# Reviewing a nanobody against a Comamonas adhesin domain

The nanobody covers a mostly nonpolar face of a fimbrial-type adhesion domain from Comamonas kerstersii, made of several loops and the strand edges beside them. Every structure and every binding outcome here was computed; nothing was measured.

Target sequence: MLPSVAQSDLAGGVGNTAGETKFTIEVTGCTPSQTAESFKTVFSAVGPVTTNGNLDNTSANGATGVSLQLFDDAANQAMPLSNGPAEASPFTLEANSSSTSATYTVRYYSESTAPTVGPVSGAVMYAVRYE

Starting nanobody: DVQLVESGGGSVQAGGSLRLSCAASGRTSSIIIFAWFRQAPGKEREFVVAIARHTGKTSYADSVKGRFTISVDNAKDTVYLQMNSLKPEDTAVYYCAAVAISPSGHYTKMYWGLGTQVTVSS

The predicted pose of the binder on its target:
Amino acid sequence: MLPSVAQSDLAGGVGNTAGETKFTIEVTGCTPSQTAESFKTVFSAVGPVTTNGNLDNTSANGATGVSLQLFDDAANQAMPLSNGPAEASPFTLEANSSSTSATYTVRYYSESTAPTVGPVSGAVMYAVRYE
Amino acid sequence: DVQLVESGGGSVQAGGSLRLSCAASGRTSSIIIFAWFRQAPGKEREFVVAIARHTGKTSYADSVKGRFTISVDNAKDTVYLQMNSLKPEDTAVYYCAAVAISPSGHYTKMYWGLGTQVTVSS
Repeated sequence: MLPSVAQSDLAGGVGNTAGETKFTIEVTGCTPSQTAESFKTVFSAVGPVTTNGNLDNTSANGATGVSLQLFDDAANQAMPLSNGPAEASPFTLEANSSSTSATYTVRYYSESTAPTVGPVSGAVMYAVRYE
Repeated sequence: DVQLVESGGGSVQAGGSLRLSCAASGRTSSIIIFAWFRQAPGKEREFVVAIARHTGKTSYADSVKGRFTISVDNAKDTVYLQMNSLKPEDTAVYYCAAVAISPSGHYTKMYWGLGTQVTVSS
């Protein structure tokens, strides 16, 4: 769930962000090994993507000029989806562990200088792969 | 609480065309995105195309751009996939998918059809 944000937090330029919300992807049921394992998450958009690589707003009667941006906290970088799936930075299953997780951020992103008020929605799929 | 039923699959020679349909029922007013995915034998399911039903904006996989066209009839809660210039590599089970906002409004959920077979022979 993303928080509500004021239009002024996003107005005045393309590239303003607000409403940062963390989410966690958990990997459980792993076979423990004596060595650490490396994983990565691959995100794929379901639905339209803006030219800045963000999830375009799909809400009925929704805000204009606002998108949802995926952000890789560990790499301190946005994860643009405009060139197909985005690969996040690797994360680790510790030796002798059966589970691990990674945390990412989703946030509002201004696509125009004067975004309007309204709901914002979008969807992304993920897959976790051994690296 | 969303059900999706695909139709229109079948066999066609390379270069031919097919049109798939997917009718949604149940809690359809919450649907924001319709999509098509496909899965060939021994391969992972892959994205083909999506449409945001309220804005009309679309997204196509590179492998189908220019050949496939998605459209939606919002009054009938039905999405279509027009497939032209079909190639043997398009052979797969095609799945309709829908993304819907949860009743609480706090998350989205993806619903899947059972799939329809498309076979393209050389």

Numbering runs sequentially along each chain, not by an antibody scheme. On the target, the covered surface includes the Ala45–Val49 loop, the Asp56–Ala60 loop, the Ser121–Tyr126 stretch and the N-terminal Met1. The starting binder laid Ile33 (CDR1) against Val46, Gly47 and Thr58, and Met110 (CDR3) against Val46 and Met125. Its Lys57 (CDR2) paired with the target's Asp56, and its framework Glu44 with Arg129.

## 1. I32V and S59N

Ile32 in CDR1 rested on the target's Thr58. Ser59 in CDR2 made only slight contact with Gly47 and Pro48. The double variant's predicted grip on the target was tighter than before, and both changes were carried forward. Val32 kept the Thr58 contact, while the Asn59 side chain hydrogen-bonded to the backbone of Val46 and Gly47. That polar reach may have helped, but the two changes were not separated.

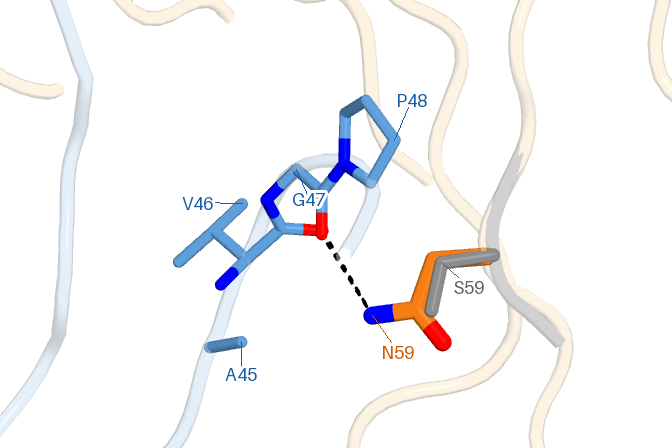
Close-up of S59N beside target residues Ala45, Val46, Gly47 and Pro48, with the old side chain gray, the new one orange and the target's residues blue. Dashes in these pictures mark polar contacts in a single prediction; the discussion ignores those that don't recur across predictions.

## 2. N59R

The same CDR2 position changed again, from the asparagine that bonded to the backbone of Val46 and Gly47. For N59R, the computed binding verdict was favorable, and Arg59 joined the parent sequence. Its side chain hydrogen-bonded to the backbone of Ala45 as well as Val46 and Gly47, and lay against Ala45, Pro48 and Val49. A longer side chain with more hydrogen-bonding capacity probably suits this loop.

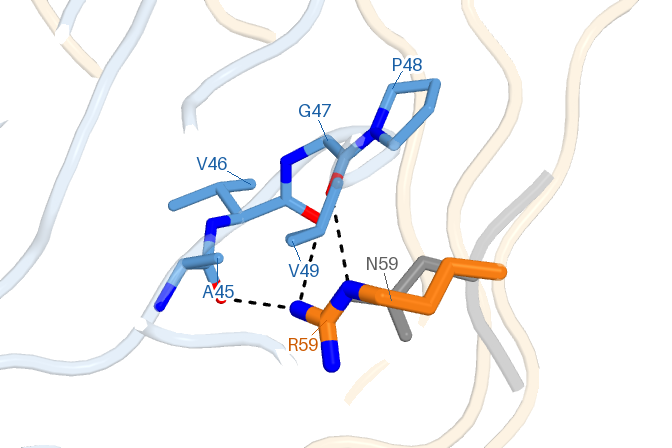
Close-up of N59R with target residues Ala45, Val46, Gly47, Pro48 and Val49.

## 3. H106L

His106 in CDR3 sat against the target's Met1. With leucine there, affinity probably sank below that of the parent sequence, which stayed as it was. Leu106 was left with only a backbone-to-backbone hydrogen bond to Met1. In this pose the nonpolar side chain seems to have found no nonpolar partner.

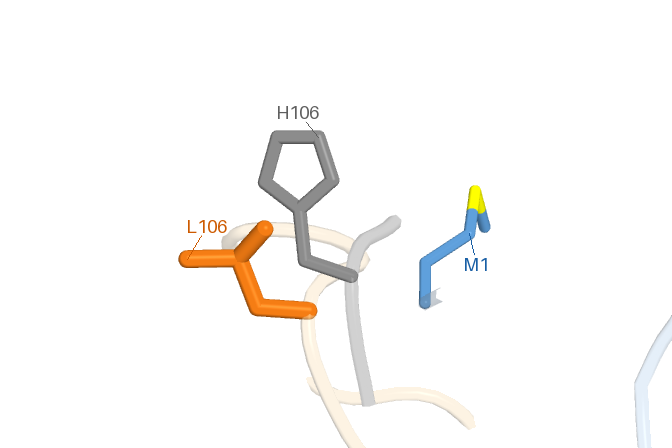
Close-up of H106L beside the target's Met1.

## 4. A35L

Ala35, at the end of CDR1, only grazed the target's Val46. Computed for A35L: much weaker binding to the target, so alanine was retained. Leu35 did pack against Val46, but Phe37 lost Met125, Val99 lost Ala123, and Thr108 lost its side-chain hydrogen bond to the backbone of Gly122. The added bulk probably disturbed neighbors that mattered more than the contact it gained.

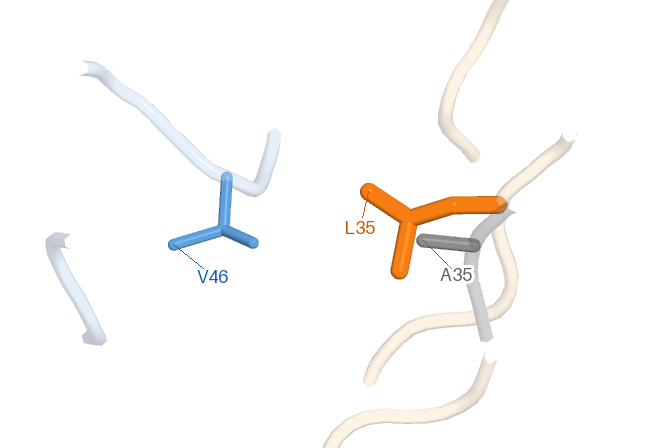
Close-up of A35L beside the target's Val46.

## 5. I101A and H106L

This design combined two CDR3 changes. Ile101 touched the target's Ser121, and His106 again sat on Met1. The pair was predicted to outperform the parent sequence, and both changes were carried forward. The binder's modelled pose shifted: Ala101 had no steady contact, while Leu106 now lay among the target's Phe23, Leu70, Val106 and Val124. Val99 also reached Val46, and Ser104 formed a backbone-to-backbone hydrogen bond with Leu2. Leucine suits such a nonpolar pocket. Since H106L alone had done worse, its benefit appears to depend on the smaller residue at 101, though I101A was never tried alone.

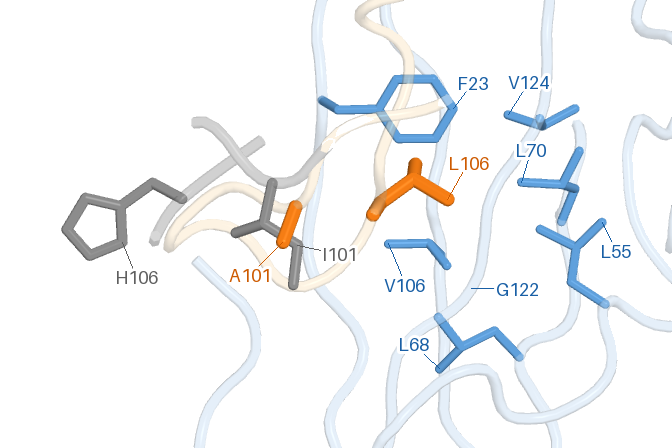
Close-up of I101A and H106L, the old binder laid onto the new pose, with target residues Phe23, Leu55, Leu68, Leu70, Val106, Gly122 and Val124.

## 6. T55F and L106A

Thr55 in CDR2 brushed the target's Asn57 and Ser59, while Leu106 filled the nonpolar pocket. This variant was predicted to lose a great deal of affinity, and neither change was kept. Phe55 gained contact with Asn57, Thr58 and Ser59, but Ala106 left the pocket for Met1. Alanine is probably too small to replace leucine there, although the share owed to T55F is unknown.

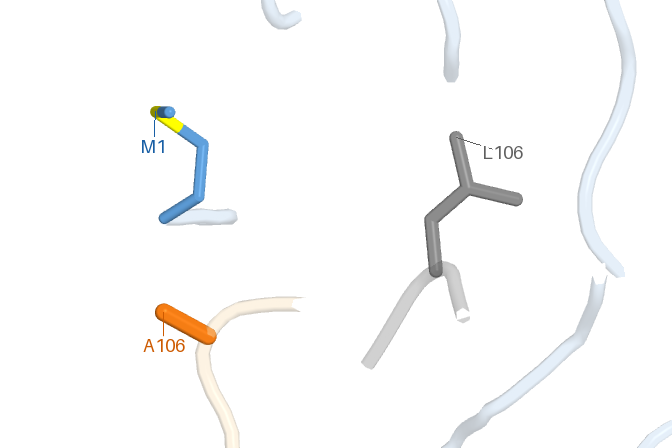
Close-up of L106A, the old binder laid onto the new pose, beside the target's Met1.

## 7. L106R

Here Leu106 alone was replaced, again starting from its place among Phe23, Leu70, Val106 and Val124. The L106R variant's predicted grip was far looser than before, and leucine stayed. The pose shifted, Arg106 rested on Met1, and Ser104 lost its backbone bond to Leu2. A charged side chain is probably a poor match for a nonpolar pocket.

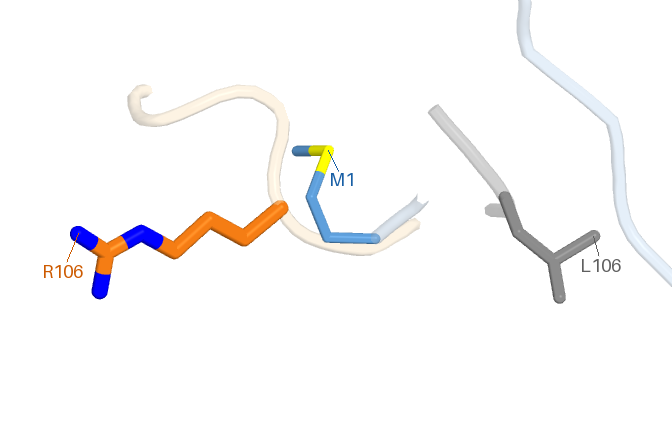
Close-up of L106R, the old binder laid onto the new pose, beside the target's Met1.

## 8. I33G and T108S

Ile33 in CDR1 packed against the target's Gly47 and Thr58, and Thr108 in CDR3 against Tyr126. For this pair, the computed binding verdict was strongly unfavorable, and the parent sequence stood. The model could not place the complex reliably, so there are no new contacts to interpret. Glycine does remove all of Ile33's nonpolar side chain, which may have contributed.

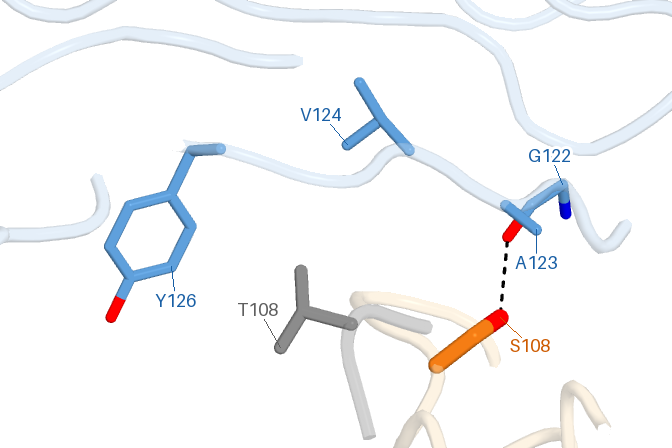
Close-up of T108S with target residues Gly122, Ala123, Val124 and Tyr126.

## 9. I33L and A50W

Ile33 held the same contacts with Gly47 and Thr58, while Ala50 in CDR2 lightly touched Val46 and Gly47. With both residues changed, affinity probably sank far below that of the parent sequence, which was left unaltered. Again no reliable placement emerged. Tryptophan's bulk is a plausible problem at a close-fitting alanine, but the contacts cannot confirm it or separate the changes.

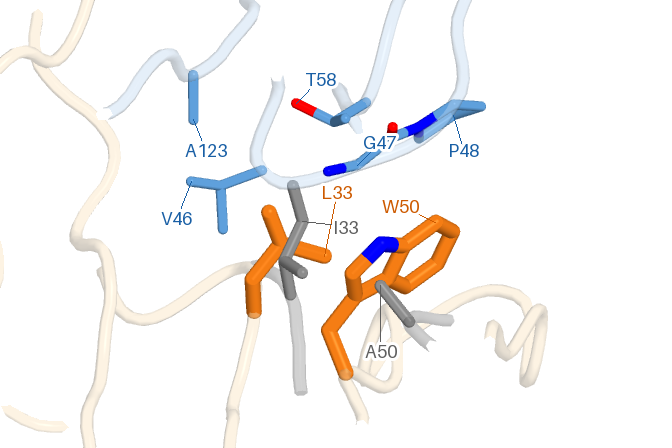
Close-up of I33L and A50W with target residues Val46, Gly47, Pro48, Thr58 and Ala123.

## 10. R59P and Y107F

Arg59 held the backbone of Ala45, Val46 and Gly47. Tyr107 in CDR3 hydrogen-bonded to Ser121, packed on Ser121 and Ala123, and paired through its backbone with Gly122 and Val124. Computed for R59P with Y107F: essentially unaltered binding, so neither was adopted. Pro59 kept only Pro48; Phe107 lost the Ser121 hydrogen bond but kept its packing and backbone pairing. Ile33 lost both its contacts, while Phe37 gained Val46. These contacts do not clearly explain the level result.

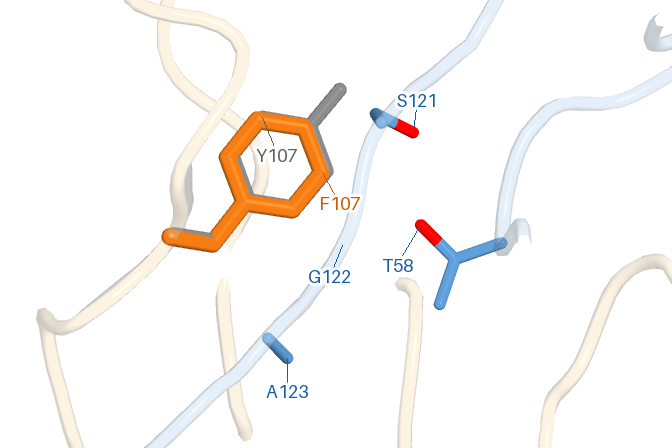
Close-up of Y107F with target residues Thr58, Ser121, Gly122 and Ala123.

## 11. R59S

This design changed Arg59 alone, with its hydrogen bonds to the Ala45–Gly47 backbone and its packing along that loop. R59S was predicted to underperform the parent sequence, and arginine remained. Ser59 barely met Gly47 and Pro48, and the Tyr107 hydrogen bond to Ser121 also disappeared. Serine is probably too short to replace arginine's contacts.

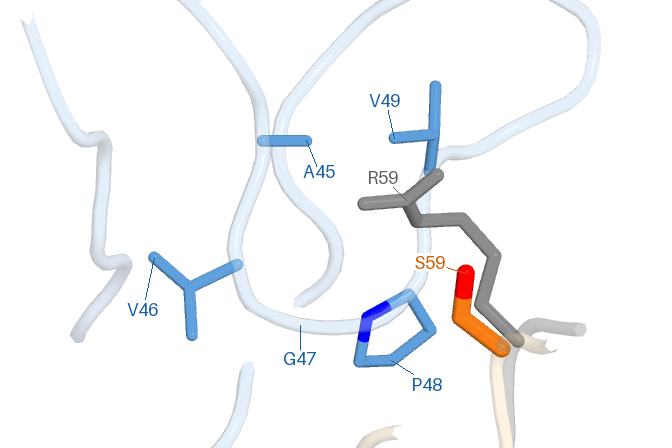
Close-up of R59S with target residues Ala45, Val46, Gly47, Pro48 and Val49.

## 12. V99L and T108M

Val99 in CDR3 packed on Val46 and Ala123, and Thr108 on Tyr126. The double variant was predicted to lose much of its affinity, and both original residues stayed. Leu99 kept only Ala123, and Met108 moved from Tyr126 to Ala123. Leu106 lost Phe23, and two backbone bonds, Ser104 to Leu2 and Gly105 to Gly122, vanished. Larger side chains may have disturbed the fit of CDR3, but neither change can be blamed alone.

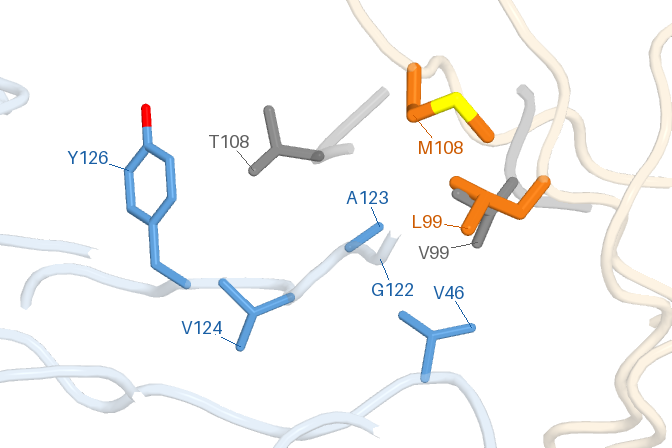
Close-up of V99L and T108M with target residues Val46, Gly122, Ala123, Val124 and Tyr126.

## 13. S104G

Ser104 in CDR3 met the target's Leu2 through a backbone-to-backbone hydrogen bond. The S104G variant's predicted grip was about as tight as before, and serine was kept. Gly104 made the same bond, which needs no side chain, a likely reason for the small effect. Tyr107's hydrogen bond to Ser121 was lost without an evident penalty.

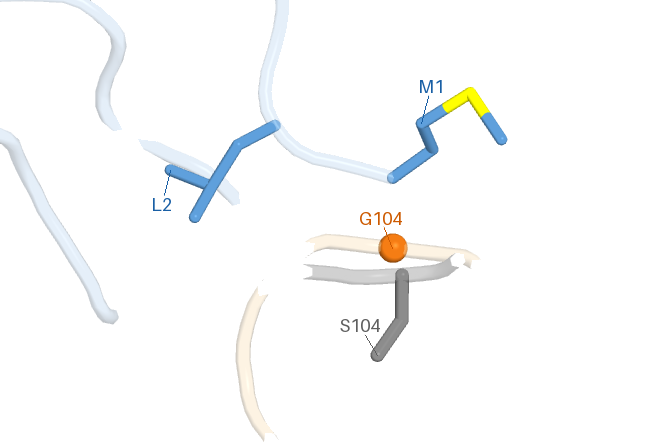
Close-up of S104G with target residues Met1 and Leu2.

## 14. K57M

Lys57 in CDR2 packed on Pro48 and formed a salt bridge with Asp56. For K57M, the computed binding verdict was neutral, and lysine stayed. Met57 held Pro48 but gave up the salt bridge. Elsewhere, Ser104 exchanged its bond to Leu2 for contacts with Val120. The retained nonpolar packing may have offset the lost charge pairing.

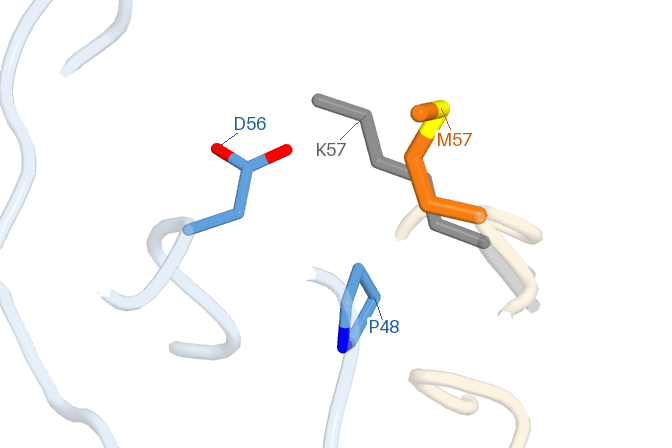
Close-up of K57M with target residues Pro48 and Asp56.

## 15. R59S and T108S

R59S returned, now with T108S, against the same parent contacts: Arg59 along the Ala45–Gly47 backbone and Thr108 on Tyr126. Affinity probably sank far below that of the parent sequence, which again stood. Ser59 made only marginal contact, Ser108 still touched Tyr126, and Val99 lost Ala123. R59S alone had cost less, so T108S appears to add harm in this setting, though the contacts give little reason why.

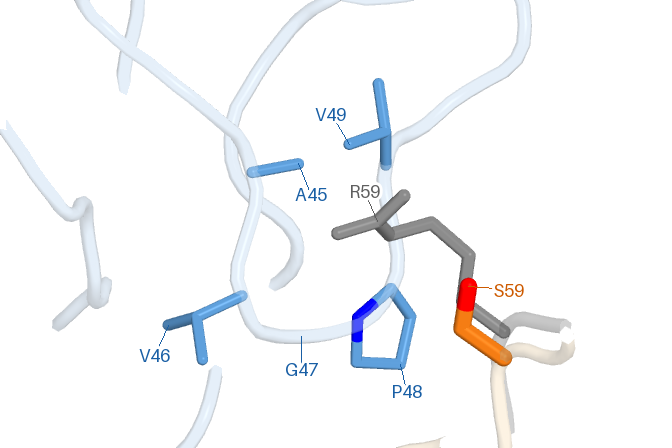
Close-up of R59S with target residues Ala45, Val46, Gly47, Pro48 and Val49.

## The best design

The best design was the one from section 5, carrying I32V, S59R, I101A and H106L relative to the start. It was predicted to bind far better than the starting nanobody.

Final nanobody: DVQLVESGGGSVQAGGSLRLSCAASGRTSSIVIFAWFRQAPGKEREFVVAIARHTGKTRYADSVKGRFTISVDNAKDTVYLQMNSLKPEDTAVYYCAAVAASPSGLYTKMYWGLGTQVTVSS

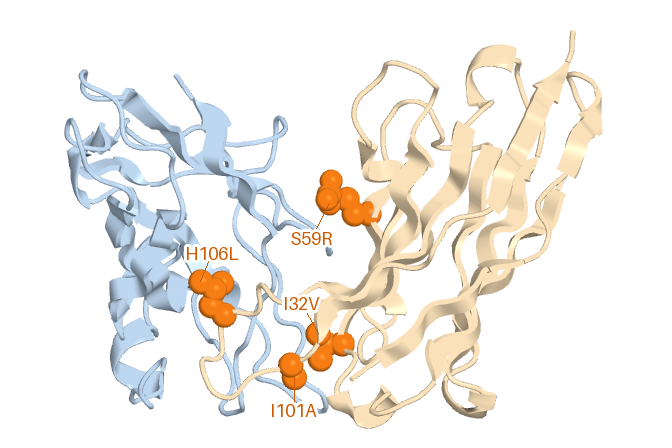
The whole final complex, target pale blue and binder pale orange, with the side chains that differ from the start shown as orange spheres.

## What this target wants from a binder

The predictions favor a medium-sized nonpolar side chain at binder position 106, set among the target's Phe23, Leu70, Val106 and Val124. Leucine did well there only alongside Ala101; arginine did much worse, as did alanine when paired with T55F.

At position 59, they favor a long side chain that can hydrogen-bond to the Ala45–Gly47 backbone. Arginine ranked above asparagine and serine, but proline alongside Y107F came out level, so arginine may not be essential.

Keep position 35 small. Ile33, Ala50, Val99 and Thr108 are best left alone, with less certainty, because their changes were tested only in pairs. Positions 57 and 104 look more tolerant: losing the salt bridge to Asp56 or the serine side chain carried no clear predicted cost. Above all, avoid bulk where the fit is close and charge in the nonpolar pocket.